Reshaping a minibinder against a Geomonas PEP-CTERM protein

The target was a PEP-CTERM protein-sorting domain-containing protein from Geomonas, possibly just one domain of it. Its site was a face of strands rich in aromatic side chains, with scattered charges and bordering loops.

Target sequence: MKTKLLAAAVVVLSLMPLSSHAHLYDYEYIGLPFDWCSGPTYTPANHVTISLLTDHPLSFGERGSAGNQSSEMISFIMSDGYQTMNLTNSGYSELQIFDGLKADGTPYGWWIWLSDTPDGTGNTVYSENSPDGSYDVGMYGADFGRNFNDGTWTVSIKCAPSPVPEPSTALLLAIGCAGMCGATWRRRKNAHR

Starting binder, 63 residues: QKSPYRDLRRFFFRIMRDVEKSGIPMTVDEVRDALDSPRKKNGIPPDEELMAKMLKIYSIHQQ

The two are predicted to dock like this:
Amino acid sequence: MKTKLLAAAVVVLSLMPLSSHAHLYDYEYIGLPFDWCSGPTYTPANHVTISLLTDHPLSFGERGSAGNQSSEMISFIMSDGYQTMNLTNSGYSELQIFDGLKADGTPYGWWIWLSDTPDGTGNTVYSENSPDGSYDVGMYGADFGRNFNDGTWTVSIKCAPSPVPEPSTALLLAIGCAGMCGATWRRRKNAHR
Amino acid sequence: QKSPYRDLRRFFFRIMRDVEKSGIPMTVDEVRDALDSPRKKNGIPPDEELMAKMLKIYSIHQQ
């Protein structure tokens, strides 16, 4: 009985795909309602939101040396309640994370914005948190909405099915999904593994 | 690719927040000068339409 369990465990581990499995990291930002608006586009019901999807945790750097991570995102979407921008409809993108990550894996400092022109002077959805302040902004033409206080980040980790086509696909899928789906956690708790 | 205007809006938002937080007003001309200095230092060409939009927003904010 114990020998058969050891053999089954070795066979199962031998069938597990290498490096083809992905965790998806879903970062969501919900900004506070705009508390000052100019022009007809924005109202106090509007706010900045950010949705980031990636296959690795966000990286961070020191201010001035943090890289732009926008090209690493599977999905990068911002909204100010009036306009929704993503990497497909934007001409310019910026995604910098700095000053480290909180225990749950969400950012301390960030500079994140999308603009519909390549020079970044067009319509814009913008969020920044830095030592000198917080800035959530929507700009549409000459219309402007803002909140100068930071909102809230959340992150969730999603398990994705293995793409490996094996003769024992049902067995591999059952074992792989159980192992990977069981790893649902906030980033602050993954250090115990 | 780096935008030549990436920092200009950042400077503008900081001016708006600093004025609100400090309670010390700036004139529209003072805001223009404060925005022009870092734009020139960073080699950013002038954009009169963007400048006009920012200064209009600031003017309304002061009311």
């Amino acid at each position: 009985m114990k020998t058969k369990l050891l053999a089954a465990a070795v066979v199962v581990l031998s069938l597990m795909p290498l490096s083809s499995h992905a965790h998806l990291y879903d970062y969501e930002y919900i900004g506070l309602p705009f508390d000052w608006c100019s022009g007809p586009t924005y109202t106090p019901a509007n706010h900045v939101t950010i949705s980031l999807l990636t296959d690795h945790p966000l990286s961070f750097g020191e201010r001035g040396s943090a890289g732009n991570q926008s090209s690493e995102m599977i999905s990068f979407i911002m909204s100010d309640g009036y306009q929704t921008m993503n990497l497909t409809n934007s001409g310019y993108s910026e995604l910098q994370i700095f000053d480290g990550l909180k225990a749950d894996g969400t950012p301390y400092g960030w500079w994140i914005w999308l603009s519909d022109t390549p020079d970044g002077t067009g319509n814009t959805v913008y969020s920044e948190n830095s030592p000198d302040g917080s800035y959530d902004v929507g700009m549409y033409g000459a219309d402007f909405g803002r909140n100068f206080n930071d909102g809230t980040w959340t992150v969730s980790i999603k398990c994705a099915p293995s793409p490996v086509p094996e003769p024992s696909t049902a067995l591999l899928l059952a074992i792989g999904c159980a192992g990977m789906c069981g790893a649902t956690w906030r980033r602050r708790k993954n250090a115990h593994r | 690719q780096k935008s030549p205007y990436r920092d200009l809006r950042r400077f503008f938002f900081r001016i708006m927040r600093d004025v609100e937080k400090s309670g010390i007003p700036m004139t529209v001309d003072e805001v223009r000068d404060a925005l022009d200095s870092p734009r020139k230092k960073n080699g950013i060409p002038p954009d009169e339409e963007l400048m006009a939009k920012m200064l209009k927003i600031y003017s309304i904010h002061q009311q």

Every structure and change in binding described here was calculated, and none was measured. Each trial mutated the baseline, the best binder so far, and was compared with it. Mutated residues belong to the binder, and the partners they touch belong to the target.

Trial 1 changed phenylalanine 13 to tryptophan and arginine 14 to asparagine, both in the first helix. Phe13 lay against Tyr126, Tyr135, Val137, Met139 and Phe144, while Arg14 formed salt bridges with Glu128 and Asp132. Computed binding fell sharply, and no reliable complex emerged. Tryptophan may have been too bulky, though the lost charge could also have mattered.

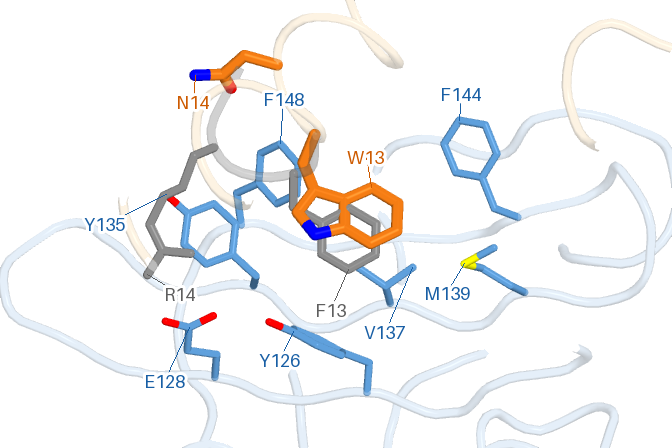
Phenylalanine 13 to tryptophan and arginine 14 to asparagine near Tyr126, Glu128 and Tyr135, with old side chains gray, new ones orange and target residues blue. In every panel, a dashed line is a polar contact in that particular model; the text goes by what most predictions agree on, which may be fewer bonds.

Trial 2 took arginine 9 to isoleucine and phenylalanine 13 to leucine. Arg9 touched Met139 and hydrogen-bonded to the Gly120 backbone, beside Phe13's aromatic patch. Computed binding went up, making this the baseline. Ile9 met Trp113 and Tyr126, and Leu13 kept the old partners except Met139. Compact hydrophobic side chains probably suited this surface, although neither mutation was tested alone.

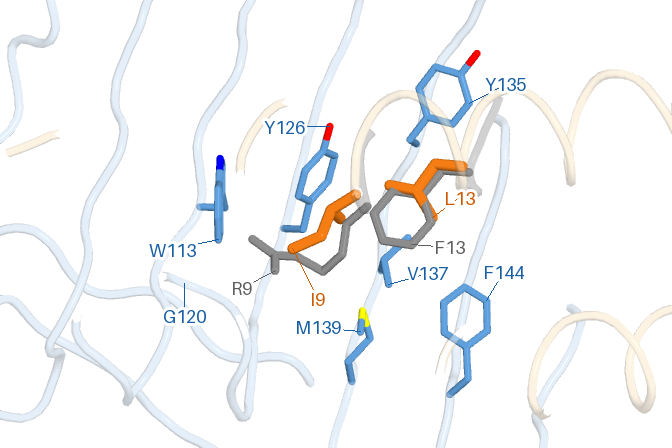
Arginine 9 to isoleucine and phenylalanine 13 to leucine, with Trp113, Tyr126 and Val137.

Further along that helix, trial 3 changed arginine 17 to valine and glutamate 20 to isoleucine. Arg17 rested on Gly133, Tyr135 and Phe148 and bonded to the Asp132 backbone; Glu20 paired with Arg146. The mutations were predicted to be severely damaging, leaving the binder's placement uncertain. Valine lacks arginine's reach and isoleucine cannot form a salt bridge, so either might have been responsible.

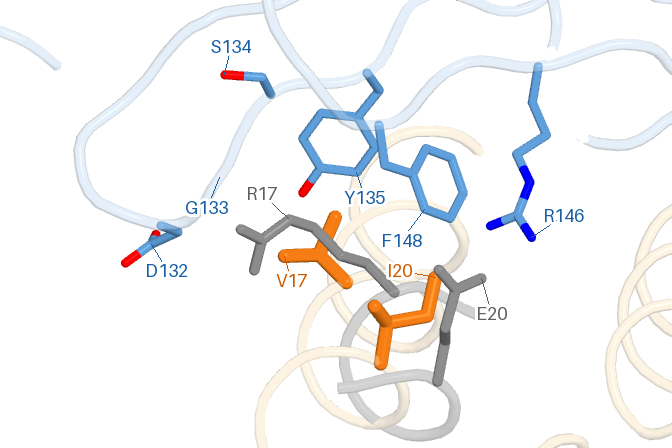
Arginine 17 to valine and glutamate 20 to isoleucine, with Tyr135, Arg146 and Phe148.

Trial 4 combined lysine 2 to phenylalanine, in the opening loop, with arginine 6 to glutamine. Lys2 only grazed Tyr92, whereas Arg6 paired with Glu94 and lay against Trp111 and Trp113. This was predicted to be advantageous, and both mutations were kept. Phe2 settled against Asn68, Glu94 and Gln96, Gln6 hydrogen-bonded to Glu94, and the binder's Arg10 switched its salt bridge from Glu128 to Glu94. The ring plausibly added packing while Arg10 took over Arg6's role.

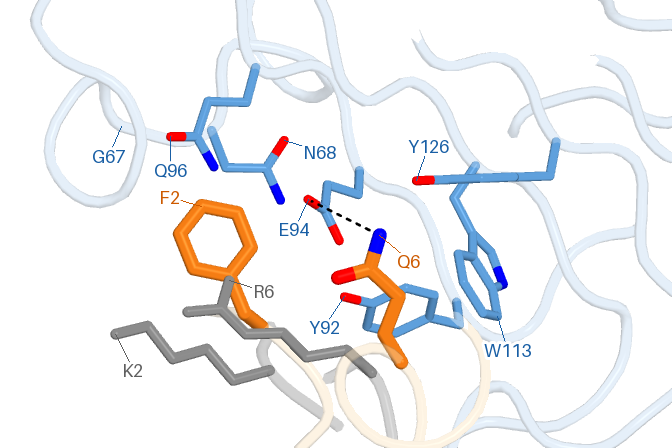
Lysine 2 to phenylalanine and arginine 6 to glutamine, with Asn68, Glu94 and Trp113.

In trial 5, arginine 14 went to lysine and glutamate 20 to aspartate. The former paired with Glu128 and Asp132, the latter with Arg146. Computed binding hardly moved, so the baseline stayed. Asp20 still reached Arg146, while Lys14 merely touched Asp132, suggesting that Arg14's salt bridges were dispensable.

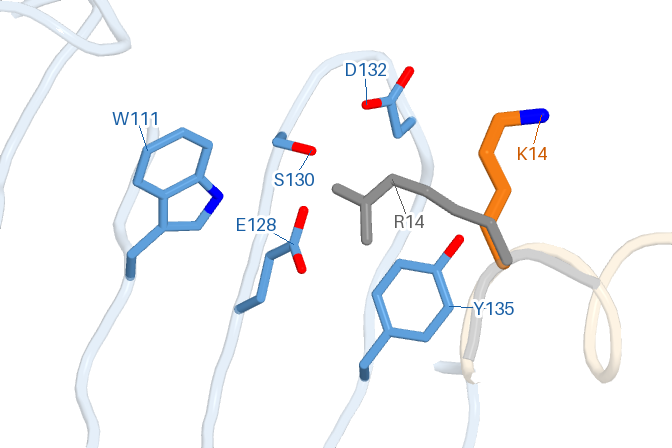
Arginine 14 to lysine, with Glu128, Asp132 and Tyr135.

Trial 6 changed phenylalanine 12 to tryptophan, arginine 14 to lysine and, in the third helix, histidine 61 to phenylalanine. Phe12 had no consistent partner, Arg14 held its salt bridges, and His61 touched Trp36 and hydrogen-bonded to Arg146. Computed binding rose, and all three entered the baseline. Trp12 reached Met139 and Phe144, Lys14 touched Asp132, and Phe61 stayed on Trp36 without the hydrogen bond. Given trial 5, the aromatic mutations were the likelier source of the gain.

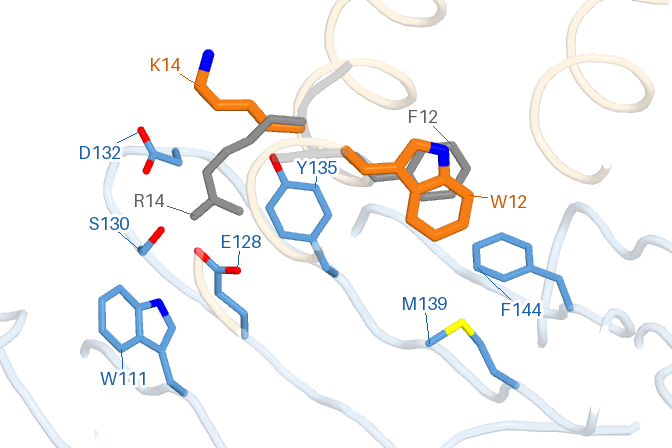
Phenylalanine 12 to tryptophan and arginine 14 to lysine, with Asp132, Met139 and Phe144.

Trial 7 paired arginine 17 to tyrosine with glutamate 48 to proline. Arg17 lay on Gly133, Tyr135 and Phe148; Glu48, in the third helix, made no lasting target contact. Computed binding dropped steeply. Tyr17 kept the same partners and Pro48 gained none, so their contacts offered no explanation, though proline may have disturbed the helix.

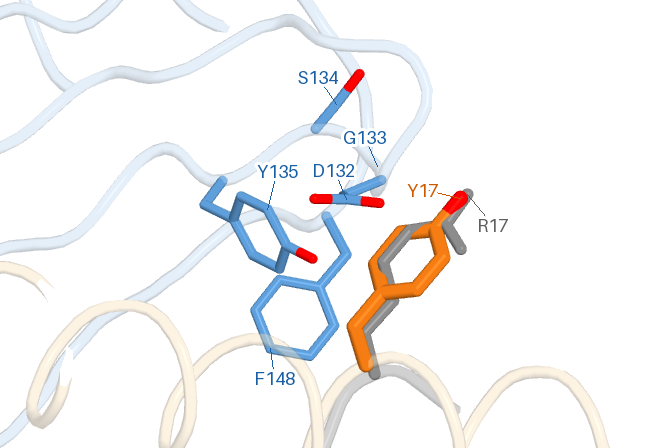
Arginine 17 to tyrosine, with Gly133, Tyr135 and Phe148.

Trial 8 changed phenylalanine 2 to leucine and leucine 13 to glutamate. Phe2 covered Gly67, Asn68, Glu94 and Gln96, and Leu13 sat among Tyr126, Tyr135, Val137 and Phe144. The prediction was heavily damaging, with no dependable binding arrangement. Burying a charge in that hydrophobic patch was probably costly, and losing the ring may have added to it.

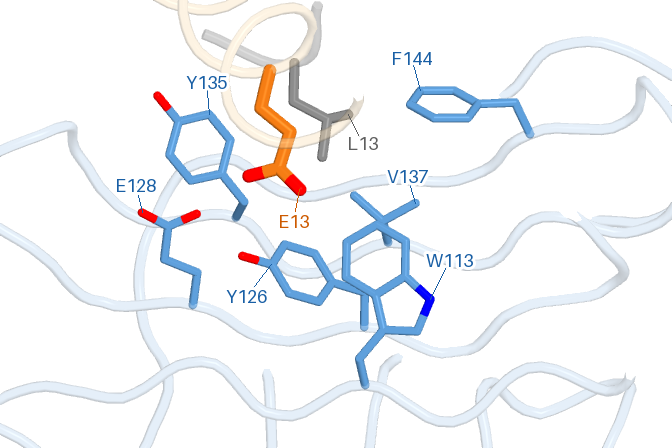
Leucine 13 to glutamate, laid onto the earlier design's pose, with Tyr126, Val137 and Phe144.

Trial 9 joined serine 3 to threonine with arginine 17 to tyrosine. Ser3 hydrogen-bonded to Tyr92 and Asp119, and Arg17 lay along Tyr135 and Phe148. Computed binding went down. Thr3 kept the bond to Asp119 but not to Tyr92, Tyr17 added Ser134, and the binder's Arg10 traded Glu94 for Glu128. These shifts did not single out a cause.

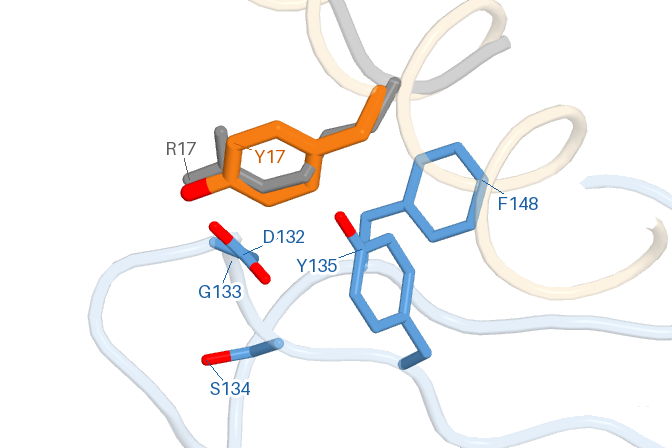
Arginine 17 to tyrosine, with Ser134, Tyr135 and Phe148.

Trial 10 changed glutamine 1 to glycine, arginine 17 to tyrosine and glutamate 20 to aspartate. Gln1 brushed Asn68 and Tyr92, Arg17 rested on Tyr135 and Phe148, and Glu20 paired with Arg146. Computed binding plunged, and the complex could not be modelled with confidence. Tyr17 was a recurring suspect, but glycine might also have loosened the opening loop.

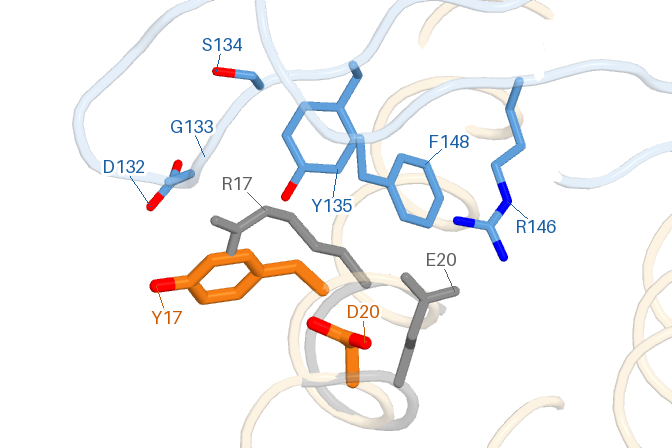
Arginine 17 to tyrosine and glutamate 20 to aspartate, laid onto the earlier design's pose, with Tyr135, Arg146 and Phe148.

Trial 11 took serine 3 to threonine and glutamate 20 to aspartate, at the contacts with Tyr92 and Asp119 and with Arg146, respectively. The pair was predicted to be tolerated, without displacing the baseline. Thr3 still bonded to the Asp119 backbone and Asp20 to Arg146, so preserving the chemistry apparently sufficed. This pointed to Tyr17 as the problem in trial 9.

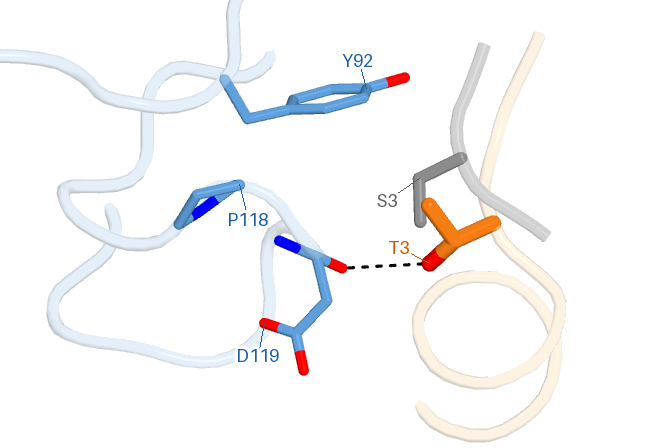
Serine 3 to threonine, with Tyr92, Pro118 and Asp119.

Trial 12 changed arginine 10 to asparagine, arginine 17 to glutamine and isoleucine 57 to methionine. Arg10 paired with Glu94 and touched Trp111 and Tyr126, Arg17 lay on Tyr135 and Phe148, and Ile57 met Trp36, Ala142 and Phe144. Computed binding fell a long way, with no trustworthy placement. Removing two long cations from aromatic surroundings was a plausible cause, though Met57 could not be cleared.

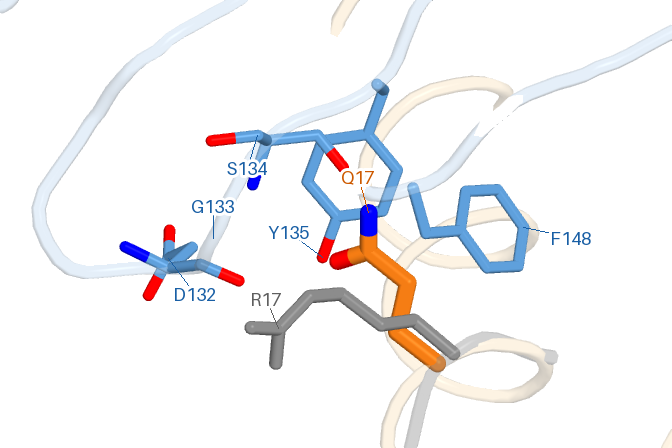
Arginine 17 to glutamine, laid onto the earlier design's pose, with Gly133, Tyr135 and Phe148.

Trial 13 combined arginine 17 to tyrosine, beside Tyr135 and Phe148, with isoleucine 60 to aspartate, where the third helix touched Trp36. This was predicted to be very damaging and gave no convincing complex. Replacing a hydrophobic contact with a carboxylate probably compounded the cost of Tyr17.

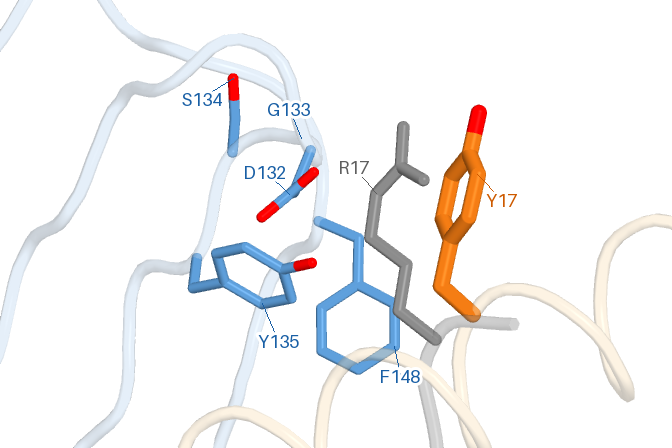
Arginine 17 to tyrosine, with Asp132, Tyr135 and Phe148.

Trial 14 changed leucine 13 to threonine, lysine 21 to glycine and lysine 53 to proline. Leu13 occupied the patch around Val137, Lys21 skimmed Asn149, and Lys53 touched Ala142 and bonded to the Thr121 backbone. Computed binding went far down, leaving the pose unresolved. Threonine may have underfilled the patch, and glycine and proline both tend to destabilize helices.

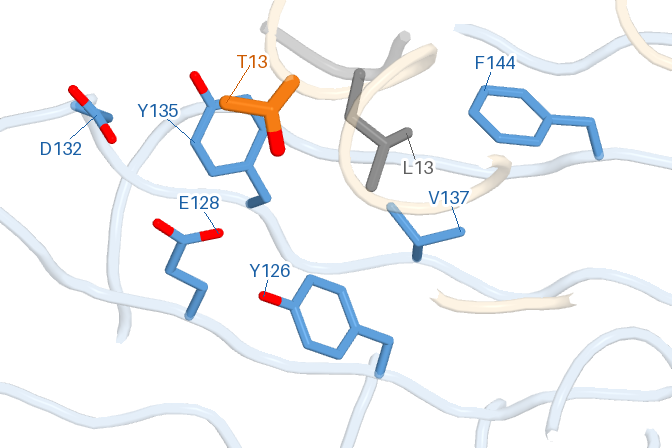
Leucine 13 to threonine, laid onto the earlier design's pose, with Tyr126, Val137 and Phe144.

Trial 15 took isoleucine 9 to leucine, methionine 16 to serine and isoleucine 60 to glutamine. Ile9 touched Trp113 and Thr121, Met16 spanned Phe144 and Phe148, and Ile60 met Trp36. Computed binding decreased greatly. Leu9 lost Thr121 and Ser16 lost Phe144, while Gln60 kept Trp36 and hydrogen-bonded to the target's Ser38. That bond seemingly could not repay the reduced hydrophobic packing.

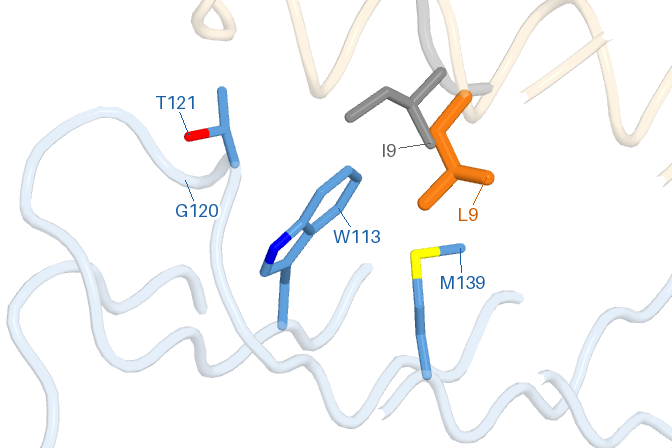
Isoleucine 9 to leucine, with Trp113, Thr121 and Met139.

Trial 16 changed just arginine 17 to tyrosine and glutamate 20 to aspartate, at the contacts with Tyr135, Phe148 and Arg146. The combination was predicted to be damaging. Tyr17 retained its partners, and Asp20 kept its salt bridge and also touched Phe148. Since Asp20 had been tolerated twice, the loss likely came from replacing Arg17, whose charge may have favored the nearby rings.

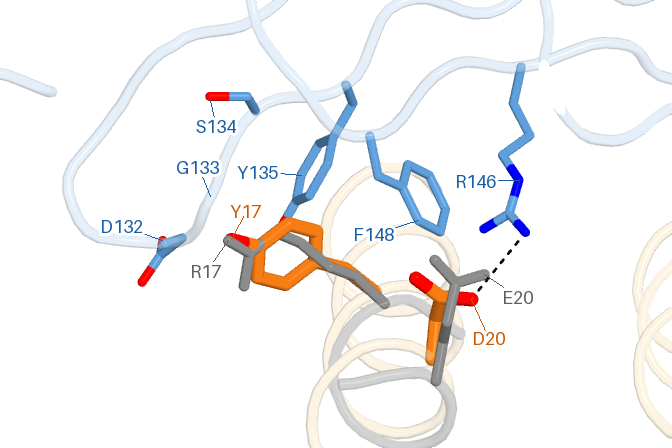
Arginine 17 to tyrosine and glutamate 20 to aspartate, with Tyr135, Arg146 and Phe148.

Trial 17 returned lysine 14 to arginine and changed glutamine 62 to methionine. Lys14 touched Asp132, and Gln62 had no regular partner. Computed binding was essentially unchanged, and the baseline stood. Arg14 regained a salt bridge with Asp132 and Met62 found no contact, again suggesting that this bridge mattered little.

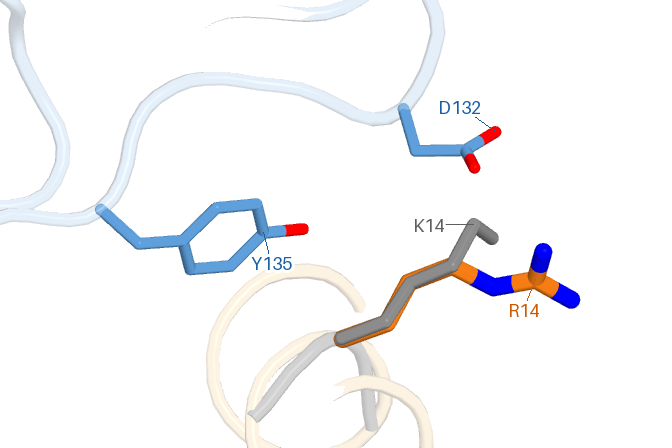
Lysine 14 to arginine, with Asp132 and Tyr135.

The best design was the one from trial 6, which also carried the mutations of trials 2 and 4. Its computed binding was far above the starting binder's, with a confidently modelled interface.

Final binder: QFSPYQDLIRFWLKIMRDVEKSGIPMTVDEVRDALDSPRKKNGIPPDEELMAKMLKIYSIFQQ

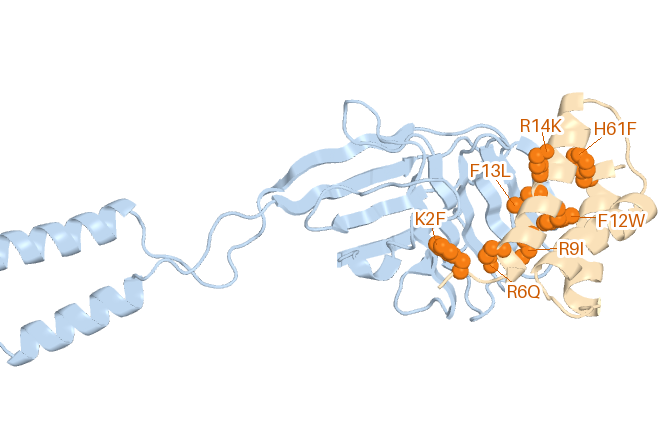
The whole final complex, with the target pale blue, the binder pale orange and side chains that differ from the start as orange spheres.

Overall, the predictions favored a hydrophobic center on the binder: Ile9 against the target's Trp113, Leu13 among Tyr126, Tyr135 and Val137, and Trp12 and Met16 on Phe144. They also favored Phe2 near Gln96, Gln6 beside Trp113, and nonpolar residues at binder positions 57, 60 and 61 around Trp36. The preferred charges were Arg17 along the target's Tyr135 and Phe148, Arg10 near Glu94, and either acid at position 20 facing Arg146. Position 14 accepted lysine or arginine, and position 3 serine or threonine.

Because mutations came in groups, most individual preferences remained inferences. The predictions argued most consistently against replacing Arg17. They also disfavored designs with tryptophan or a polar residue at position 13, polar residues at 16 or 60, and proline or glycine within the helices.